Biochemist: The target is a barstar (barnase inhibitor) domain-containing protein: MPFPRPPIRSELPWLTSGPLWRIHVDGQEELDAFLHRWDYERVILEGSRMTTRASAHAHLHEVFDLAAWAGPNWDAFNDAFGHWVTQHDGIRLAVIWRDLDIAAAAAPASTAEMVWGLLECKVGDMPTLNPRNTAEITMDLFVVGDGDDFDRPT

The starting nanobody is: EVQLLESGGGEVQPGGSLRLSCAASGFTFSSSILSWYRQAPGKQREWVSVISPSGATYYAESVKGRFTISRDNAKNTLYLQMSSLRAEDTAVYYCTSSTKKGGSLFGYDQYWGQGTLVTVKP

Here is the predicted structure of the unmutated complex.
Amino acid sequence: MPFPRPPIRSELPWLTSGPLWRIHVDGQEELDAFLHRWDYERVILEGSRMTTRASAHAHLHEVFDLAAWAGPNWDAFNDAFGHWVTQHDGIRLAVIWRDLDIAAAAAPASTAEMVWGLLECKVGDMPTLNPRNTAEITMDLFVVGDGDDFDRPT
Amino acid sequence: EVQLLESGGGEVQPGGSLRLSCAASGFTFSSSILSWYRQAPGKQREWVSVISPSGATYYAESVKGRFTISRDNAKNTLYLQMSSLRAEDTAVYYCTSSTKKGGSLFGYDQYWGQGTLVTVKP
Repeated sequence: MPFPRPPIRSELPWLTSGPLWRIHVDGQEELDAFLHRWDYERVILEGSRMTTRASAHAHLHEVFDLAAWAGPNWDAFNDAFGHWVTQHDGIRLAVIWRDLDIAAAAAPASTAEMVWGLLECKVGDMPTLNPRNTAEITMDLFVVGDGDDFDRPT
Repeated sequence: EVQLLESGGGEVQPGGSLRLSCAASGFTFSSSILSWYRQAPGKQREWVSVISPSGATYYAESVKGRFTISRDNAKNTLYLQMSSLRAEDTAVYYCTSSTKKGGSLFGYDQYWGQGTLVTVKP
């Protein structure tokens, strides 16, 4: 059986509906505590390094240690990530995008594209990899920012 | 109507310093994300630095430790203090503002100045 998804909204009731979890910087401590309680592995994306389409893809490949295997584009990432999943079977993965508001302000179209691409990986129905992959992970995407578009603890 | 007017560019020797200014009007300056970009002759435009409404600052690796971005919300002015200038810093520098529009996480109106030329002599 796949790992059960933690009841995120029950644990962090100040969040709106997923699957994209928008965390105000004021909520980072509560997020960290939740991720610790549920034994999440963490991958950190630094939005301040993701201000162009090219730099965003380069950073994504860097944090998953994929830079030597694939070029900085979505097709390359999807192939490499499928391989990465087989080496990390049985984990809960939190992808935490810090300073997403900075990336979005600088490159809104490419930031939206990458959010959508990461959410598609979470669903696990990518055309190239999902149905034949026997490795199982739970992946959740948290985006962090400073402003009214991000949910904060009451 | 939105205006962003850069100034402070000019010629400087290697190792020298310049302070760029960007006078802004026609939008809510204090709530905007403000940036500097630059474009060298024959090159693609590149991001240099950004400052958030709360004052958090970020820099391209090529300028860290040499450039300082700041904002004065009372004067609606963005600054870039450049020091230890190098020949590769020669470019037209652009002031930009990204102002949140509506409820979309990605909904920003982005405005650009006309640019100010910085030339670092060989």

Structural biologist: All structures and binding effects here are model predictions, so experiments might show something different.

Biochemist: Numbering each chain sequentially, what does Y58H in the binder's CDR2 do?

Structural biologist: Tyr58 lies against the target's Ser48, Asp99 and Ile102, and hydrogen-bonds to Asp99. The variant is superior by the score and becomes the baseline. His58 keeps only the Ser48 contact, so the contacts don't explain the gain.

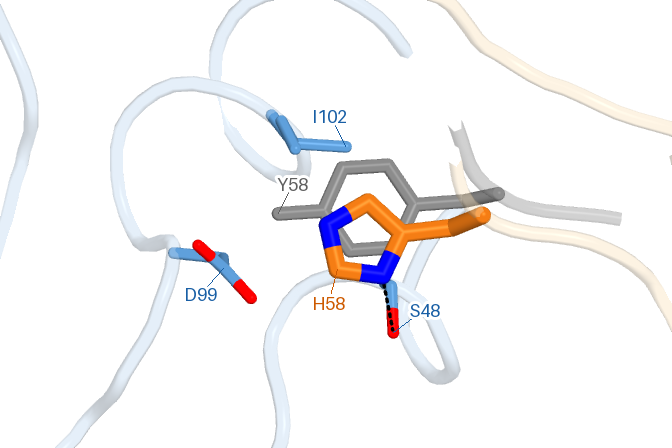
Y58H near target Ser48, Asp99 and Ile102, with the old side chain gray, the new one orange and target residues blue. In every panel, a dashed line is a polar contact in that particular model; the discussion ignores those that don't recur across predictions.

Biochemist: In CDR3, Phe106 rests on the target's helical residues Thr111, Ala112 and Val115. How does F106L fare?

Structural biologist: It is far inferior by the score, so Phe106 stays. The binder can no longer be placed reliably on the target, which leaves no contacts to explain the loss.

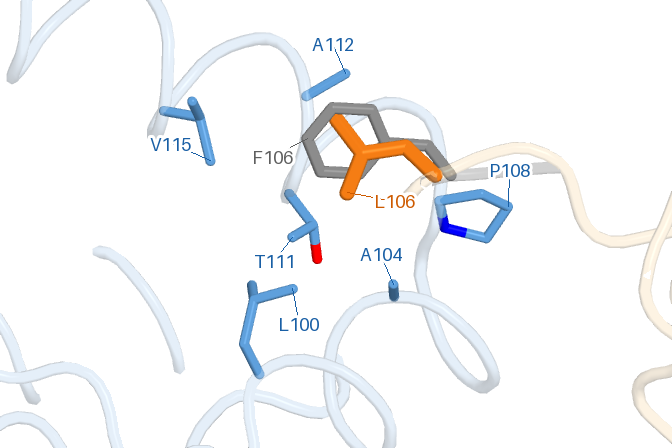
F106L amid target Leu100, Ala104, Pro108, Thr111, Ala112 and Val115.

Biochemist: What about H58I, replacing the histidine that touches target Ser48?

Structural biologist: By the score it is far inferior, and we keep His58. No dependable binding arrangement emerges. Since tyrosine and histidine both fit, this site may prefer a flat, polar ring to a branched hydrocarbon.

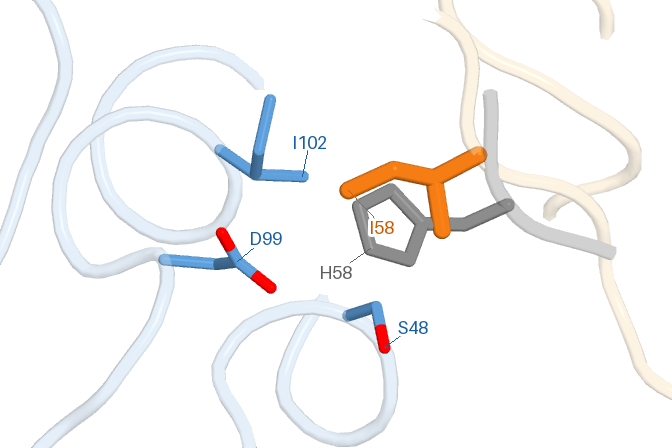
H58I beside target Ser48, Asp99 and Ile102.

Biochemist: Ala56 in CDR2 has no consistent partner on the target. What happens with A56R?

Structural biologist: This variant is far superior by the score and is the new baseline. Arg56 lies against target Val25 and forms salt bridges with Asp99, Asp101 and Asp146. Its long, positively charged side chain probably complements an acidic cluster that alanine cannot reach.

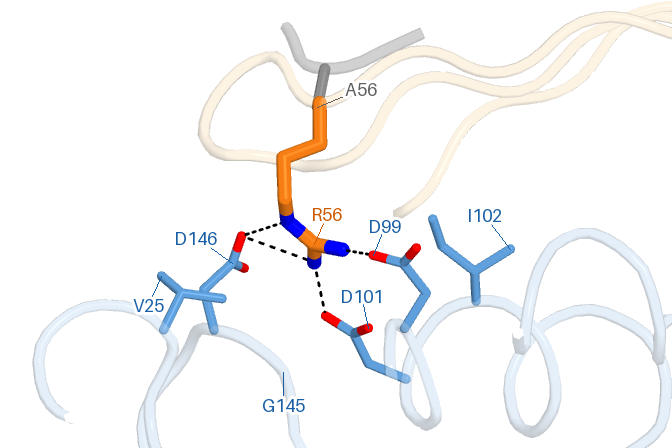
A56R with target Val25, Asp99, Asp101 and Asp146.

Biochemist: With Arg56 in place, what does F106V do where the ring meets target Thr111, Ala112 and Val115?

Structural biologist: It is about level by the score, so the baseline stands. Val106 keeps Thr111 and Ala112 and trades Val115 for target Ala104 and Pro108, while binder Leu105 loses touch with target Asp149. A ring is apparently dispensable here. Arg56 may make the interface more forgiving than it is in the leucine variant, but the different baselines leave that uncertain.

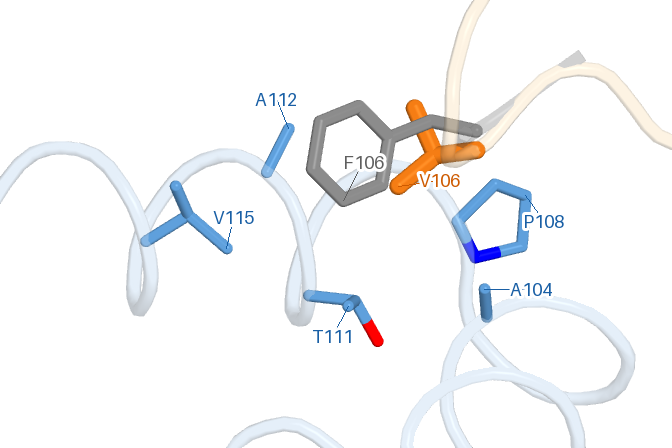
F106V near target Ala104, Pro108, Thr111, Ala112 and Val115.

Biochemist: Ser98 in CDR3 sits against target Ala105 and hydrogen-bonds to its backbone. And S98V?

Structural biologist: That is far inferior by the score, and Ser98 remains. The prediction settles on no trustworthy complex. Valine's side chain cannot donate a hydrogen bond, and its branching may crowd the target helix.

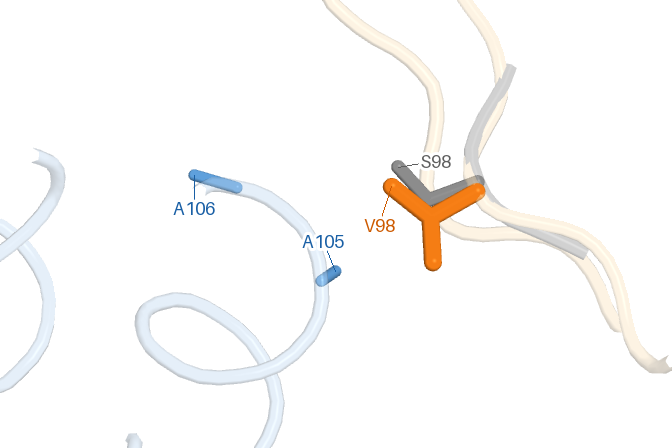
S98V laid onto the baseline's pose, by target Ala105 and Ala106.

Biochemist: F106Y adds a hydroxyl to the ring lying on target Thr111, Ala112 and Val115. Does it matter?

Structural biologist: The score is essentially unchanged, so phenylalanine stays. Tyr106 holds those contacts and adds target Pro108, while binder Leu105 loses its contact with target Arg22. The gain and loss may offset each other.

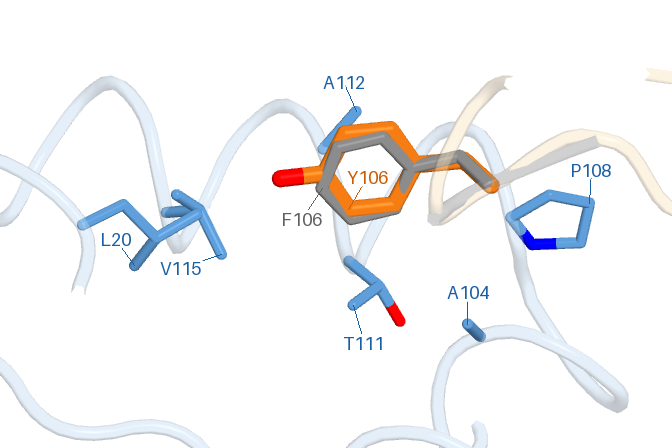
F106Y among target Pro108, Thr111, Ala112 and Val115.

Biochemist: Pro53 in CDR2 only grazes target Asp146. How does P53V compare?

Structural biologist: It is superior by the score and is carried forward. The backbones of Val53 and neighboring Ser54 now both hydrogen-bond to Asp146. Proline lacks a backbone NH and restricts loop shape, so the benefit plausibly owes more to removing proline than to valine's side chain.

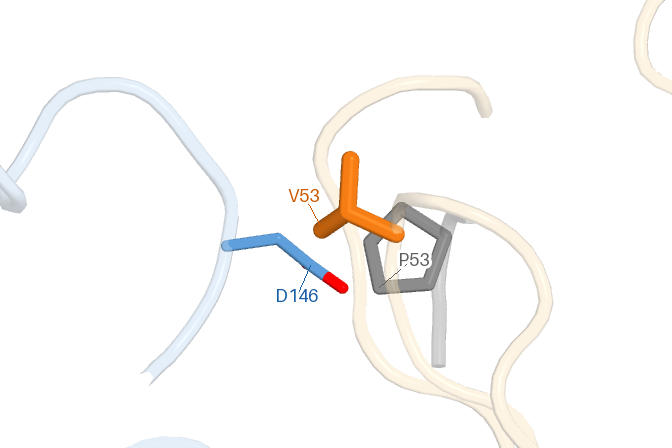
P53V next to target Asp146.

Biochemist: Gln110 in CDR3 makes no lasting contact with the target. What comes of Q110M?

Structural biologist: The two designs are comparable by the score, and Gln110 is retained. Met110 merely brushes target Ala105, probably burying too little surface to matter.

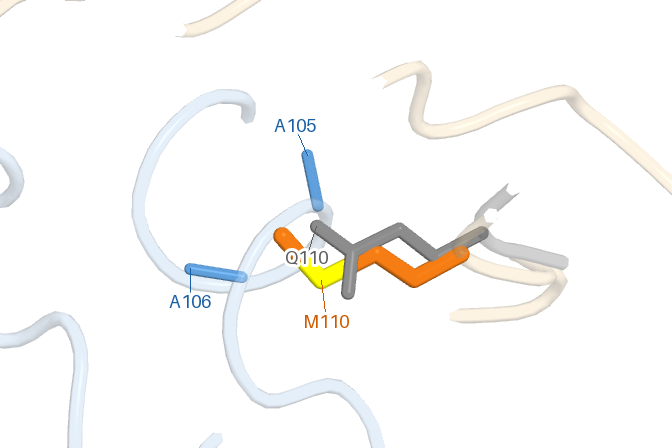
Q110M near target Ala105 and Ala106.

Biochemist: Ser98 still touches target Ala105 and bonds to its backbone. What does S98V do now that the baseline has Val53?

Structural biologist: Again it is far inferior by the score and is dropped. There is still no convincing placement of the binder, which suggests that the added CDR2 hydrogen bonds cannot make up for valine at this CDR3 site.

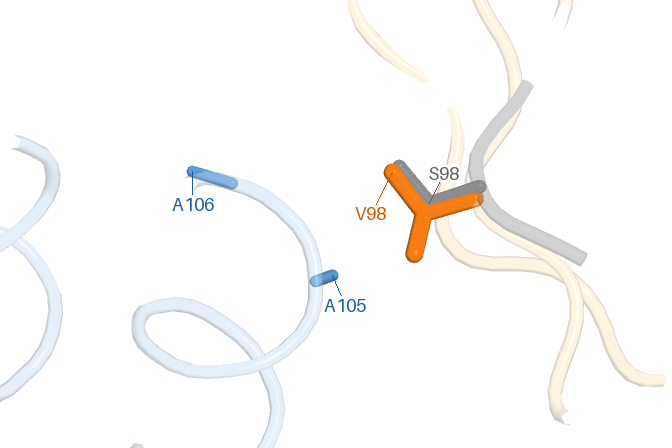
S98V overlaid on the pose of the Val53 baseline, by target Ala105 and Ala106.

Biochemist: Binder Ser54 lies against target Asp146, hydrogen-bonding through both side chain and backbone. What about S54R?

Structural biologist: It roughly ties by the score and isn't adopted. Arg54 keeps the backbone bond and packing with Asp146, touches and hydrogen-bonds to target His24, and forms a salt bridge with target Asp26. Binder Arg56 also settles against Asp146. However, the serine's side-chain bond is gone, Arg54 comes close to the target's positive Arg152, and binder His58 loses a hydrogen bond that it makes to target Ser48 in the baseline. These costs may cancel the gains.

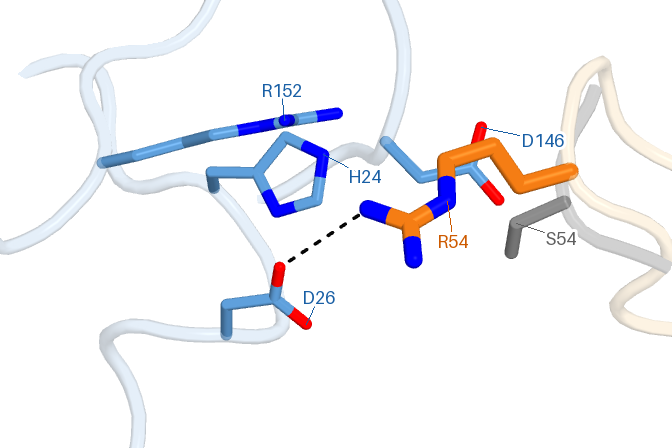
S54R with target His24, Asp26, Asp146 and Arg152.

Biochemist: And S54G, at that same serine on target Asp146?

Structural biologist: By the score this variant is superior, and it becomes the baseline. Gly54 keeps the backbone bond to Asp146, and binder Val53 now rests against target Gly147. Glycine's flexibility may let the loop sit more snugly, and the serine hydroxyl seems unnecessary.

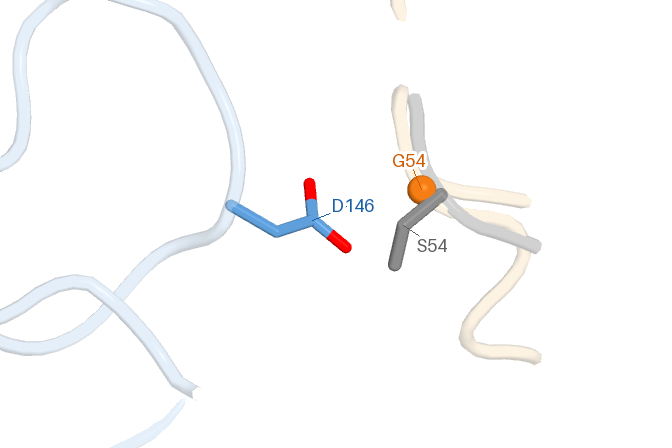
S54G beside target Asp146.

Biochemist: How does S98K fare, replacing the serine that bonds to the backbone of target Ala105?

Structural biologist: It is about even by the score, so Ser98 stays. Lys98 preserves both the hydrogen bond and the packing with Ala105, and binder Phe106 picks up target Ala104. Size alone therefore seems not to be valine's problem. Serine and lysine can both donate a hydrogen bond, and neither branches near the backbone.

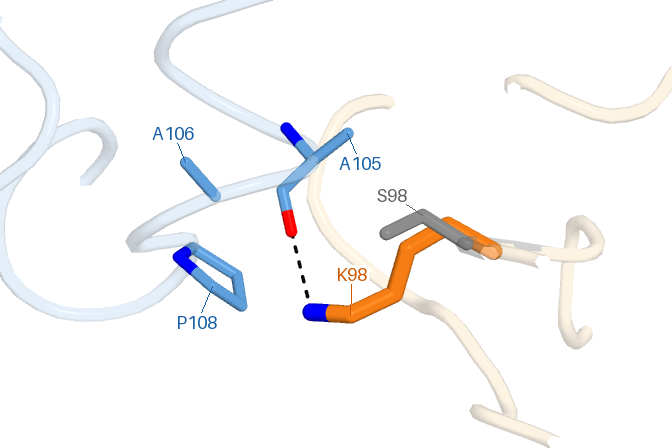
S98K near target Ala105, Ala106 and Pro108.

Biochemist: Leu105 in CDR3 nestles among target Arg22, Leu100, Asp149 and Phe150. What does L105I do?

Structural biologist: The score hardly moves, and leucine is kept. Ile105 touches the same residues, so this site appears to accept either hydrophobic shape.

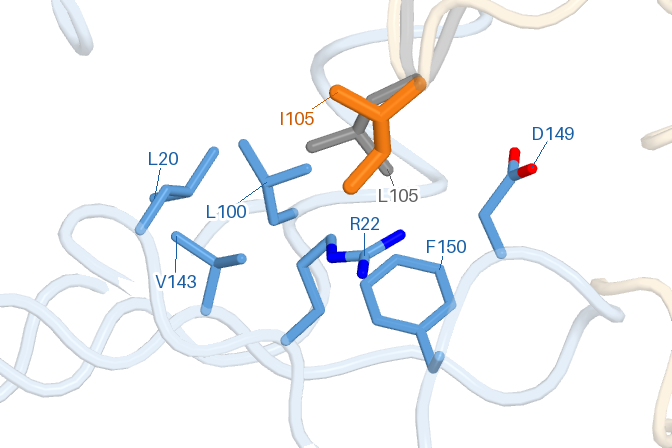
L105I among target Arg22, Leu100, Asp149 and Phe150.

Biochemist: Ser31 in CDR1 has no regular contact with the target. What is the effect of S31K?

Structural biologist: It is on a par with the baseline by the score and isn't carried forward. Lys31 forms a salt bridge with target Asp148. A lone ion pair, if exposed to water, may barely repay the cost of desolvating its charges.

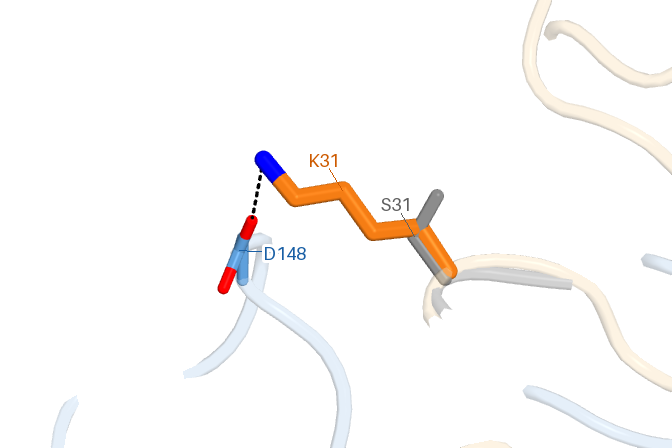
S31K next to target Asp148.

Biochemist: Which design is best overall?

Structural biologist: The one combining P53V, S54G, A56R and Y58H, all in CDR2. It is far superior to the start by the score, and its interface is confidently predicted. Its sequence is: EVQLLESGGGEVQPGGSLRLSCAASGFTFSSSILSWYRQAPGKQREWVSVISVGGRTHYAESVKGRFTISRDNAKNTLYLQMSSLRAEDTAVYYCTSSTKKGGSLFGYDQYWGQGTLVTVKP

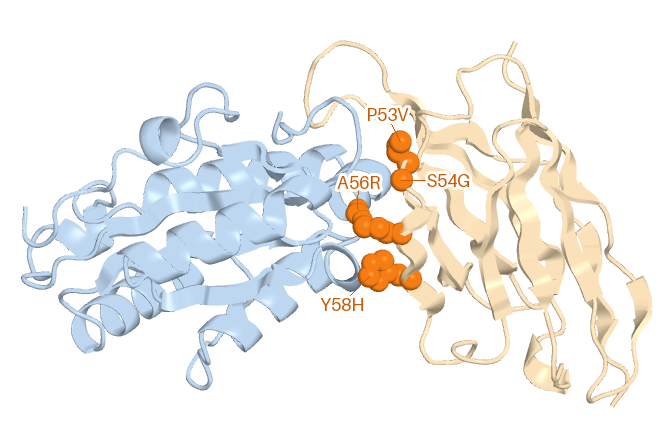
The whole final complex, with the target pale blue, the binder pale orange and side chains that differ from the start as orange spheres.

Biochemist: So what does this target want from a binder?

Structural biologist: The predictions favor a CDR2 that complements the target's acidic patch. Binder Arg56 bridges target Asp99, Asp101 and Asp146, while binder Ser52 and the backbones of Val53 and Gly54 hydrogen-bond to Asp146. That argues against proline at 53 and for glycine at 54. At binder position 58 they favor histidine, which in the final design touches target Ser48 and hydrogen-bonds to Asp99, and they strongly disfavor isoleucine.

In CDR3, they favor a hydrogen-bond donor at 98, serine or lysine, for the backbone of target Ala105, and valine there is best avoided. Binder Ile33 and Tyr108 also rest on that alanine, and binder Lys100 pairs with target Asp149. Binder position 105 takes leucine or isoleucine. Position 106 suits phenylalanine against the target helix, with tyrosine or valine tolerated, though leucine fares badly on a baseline without Arg56. Extra positive charge at binder positions 31 or 54 brings no clear predicted gain, so where a salt bridge sits seems to matter more than simply adding one.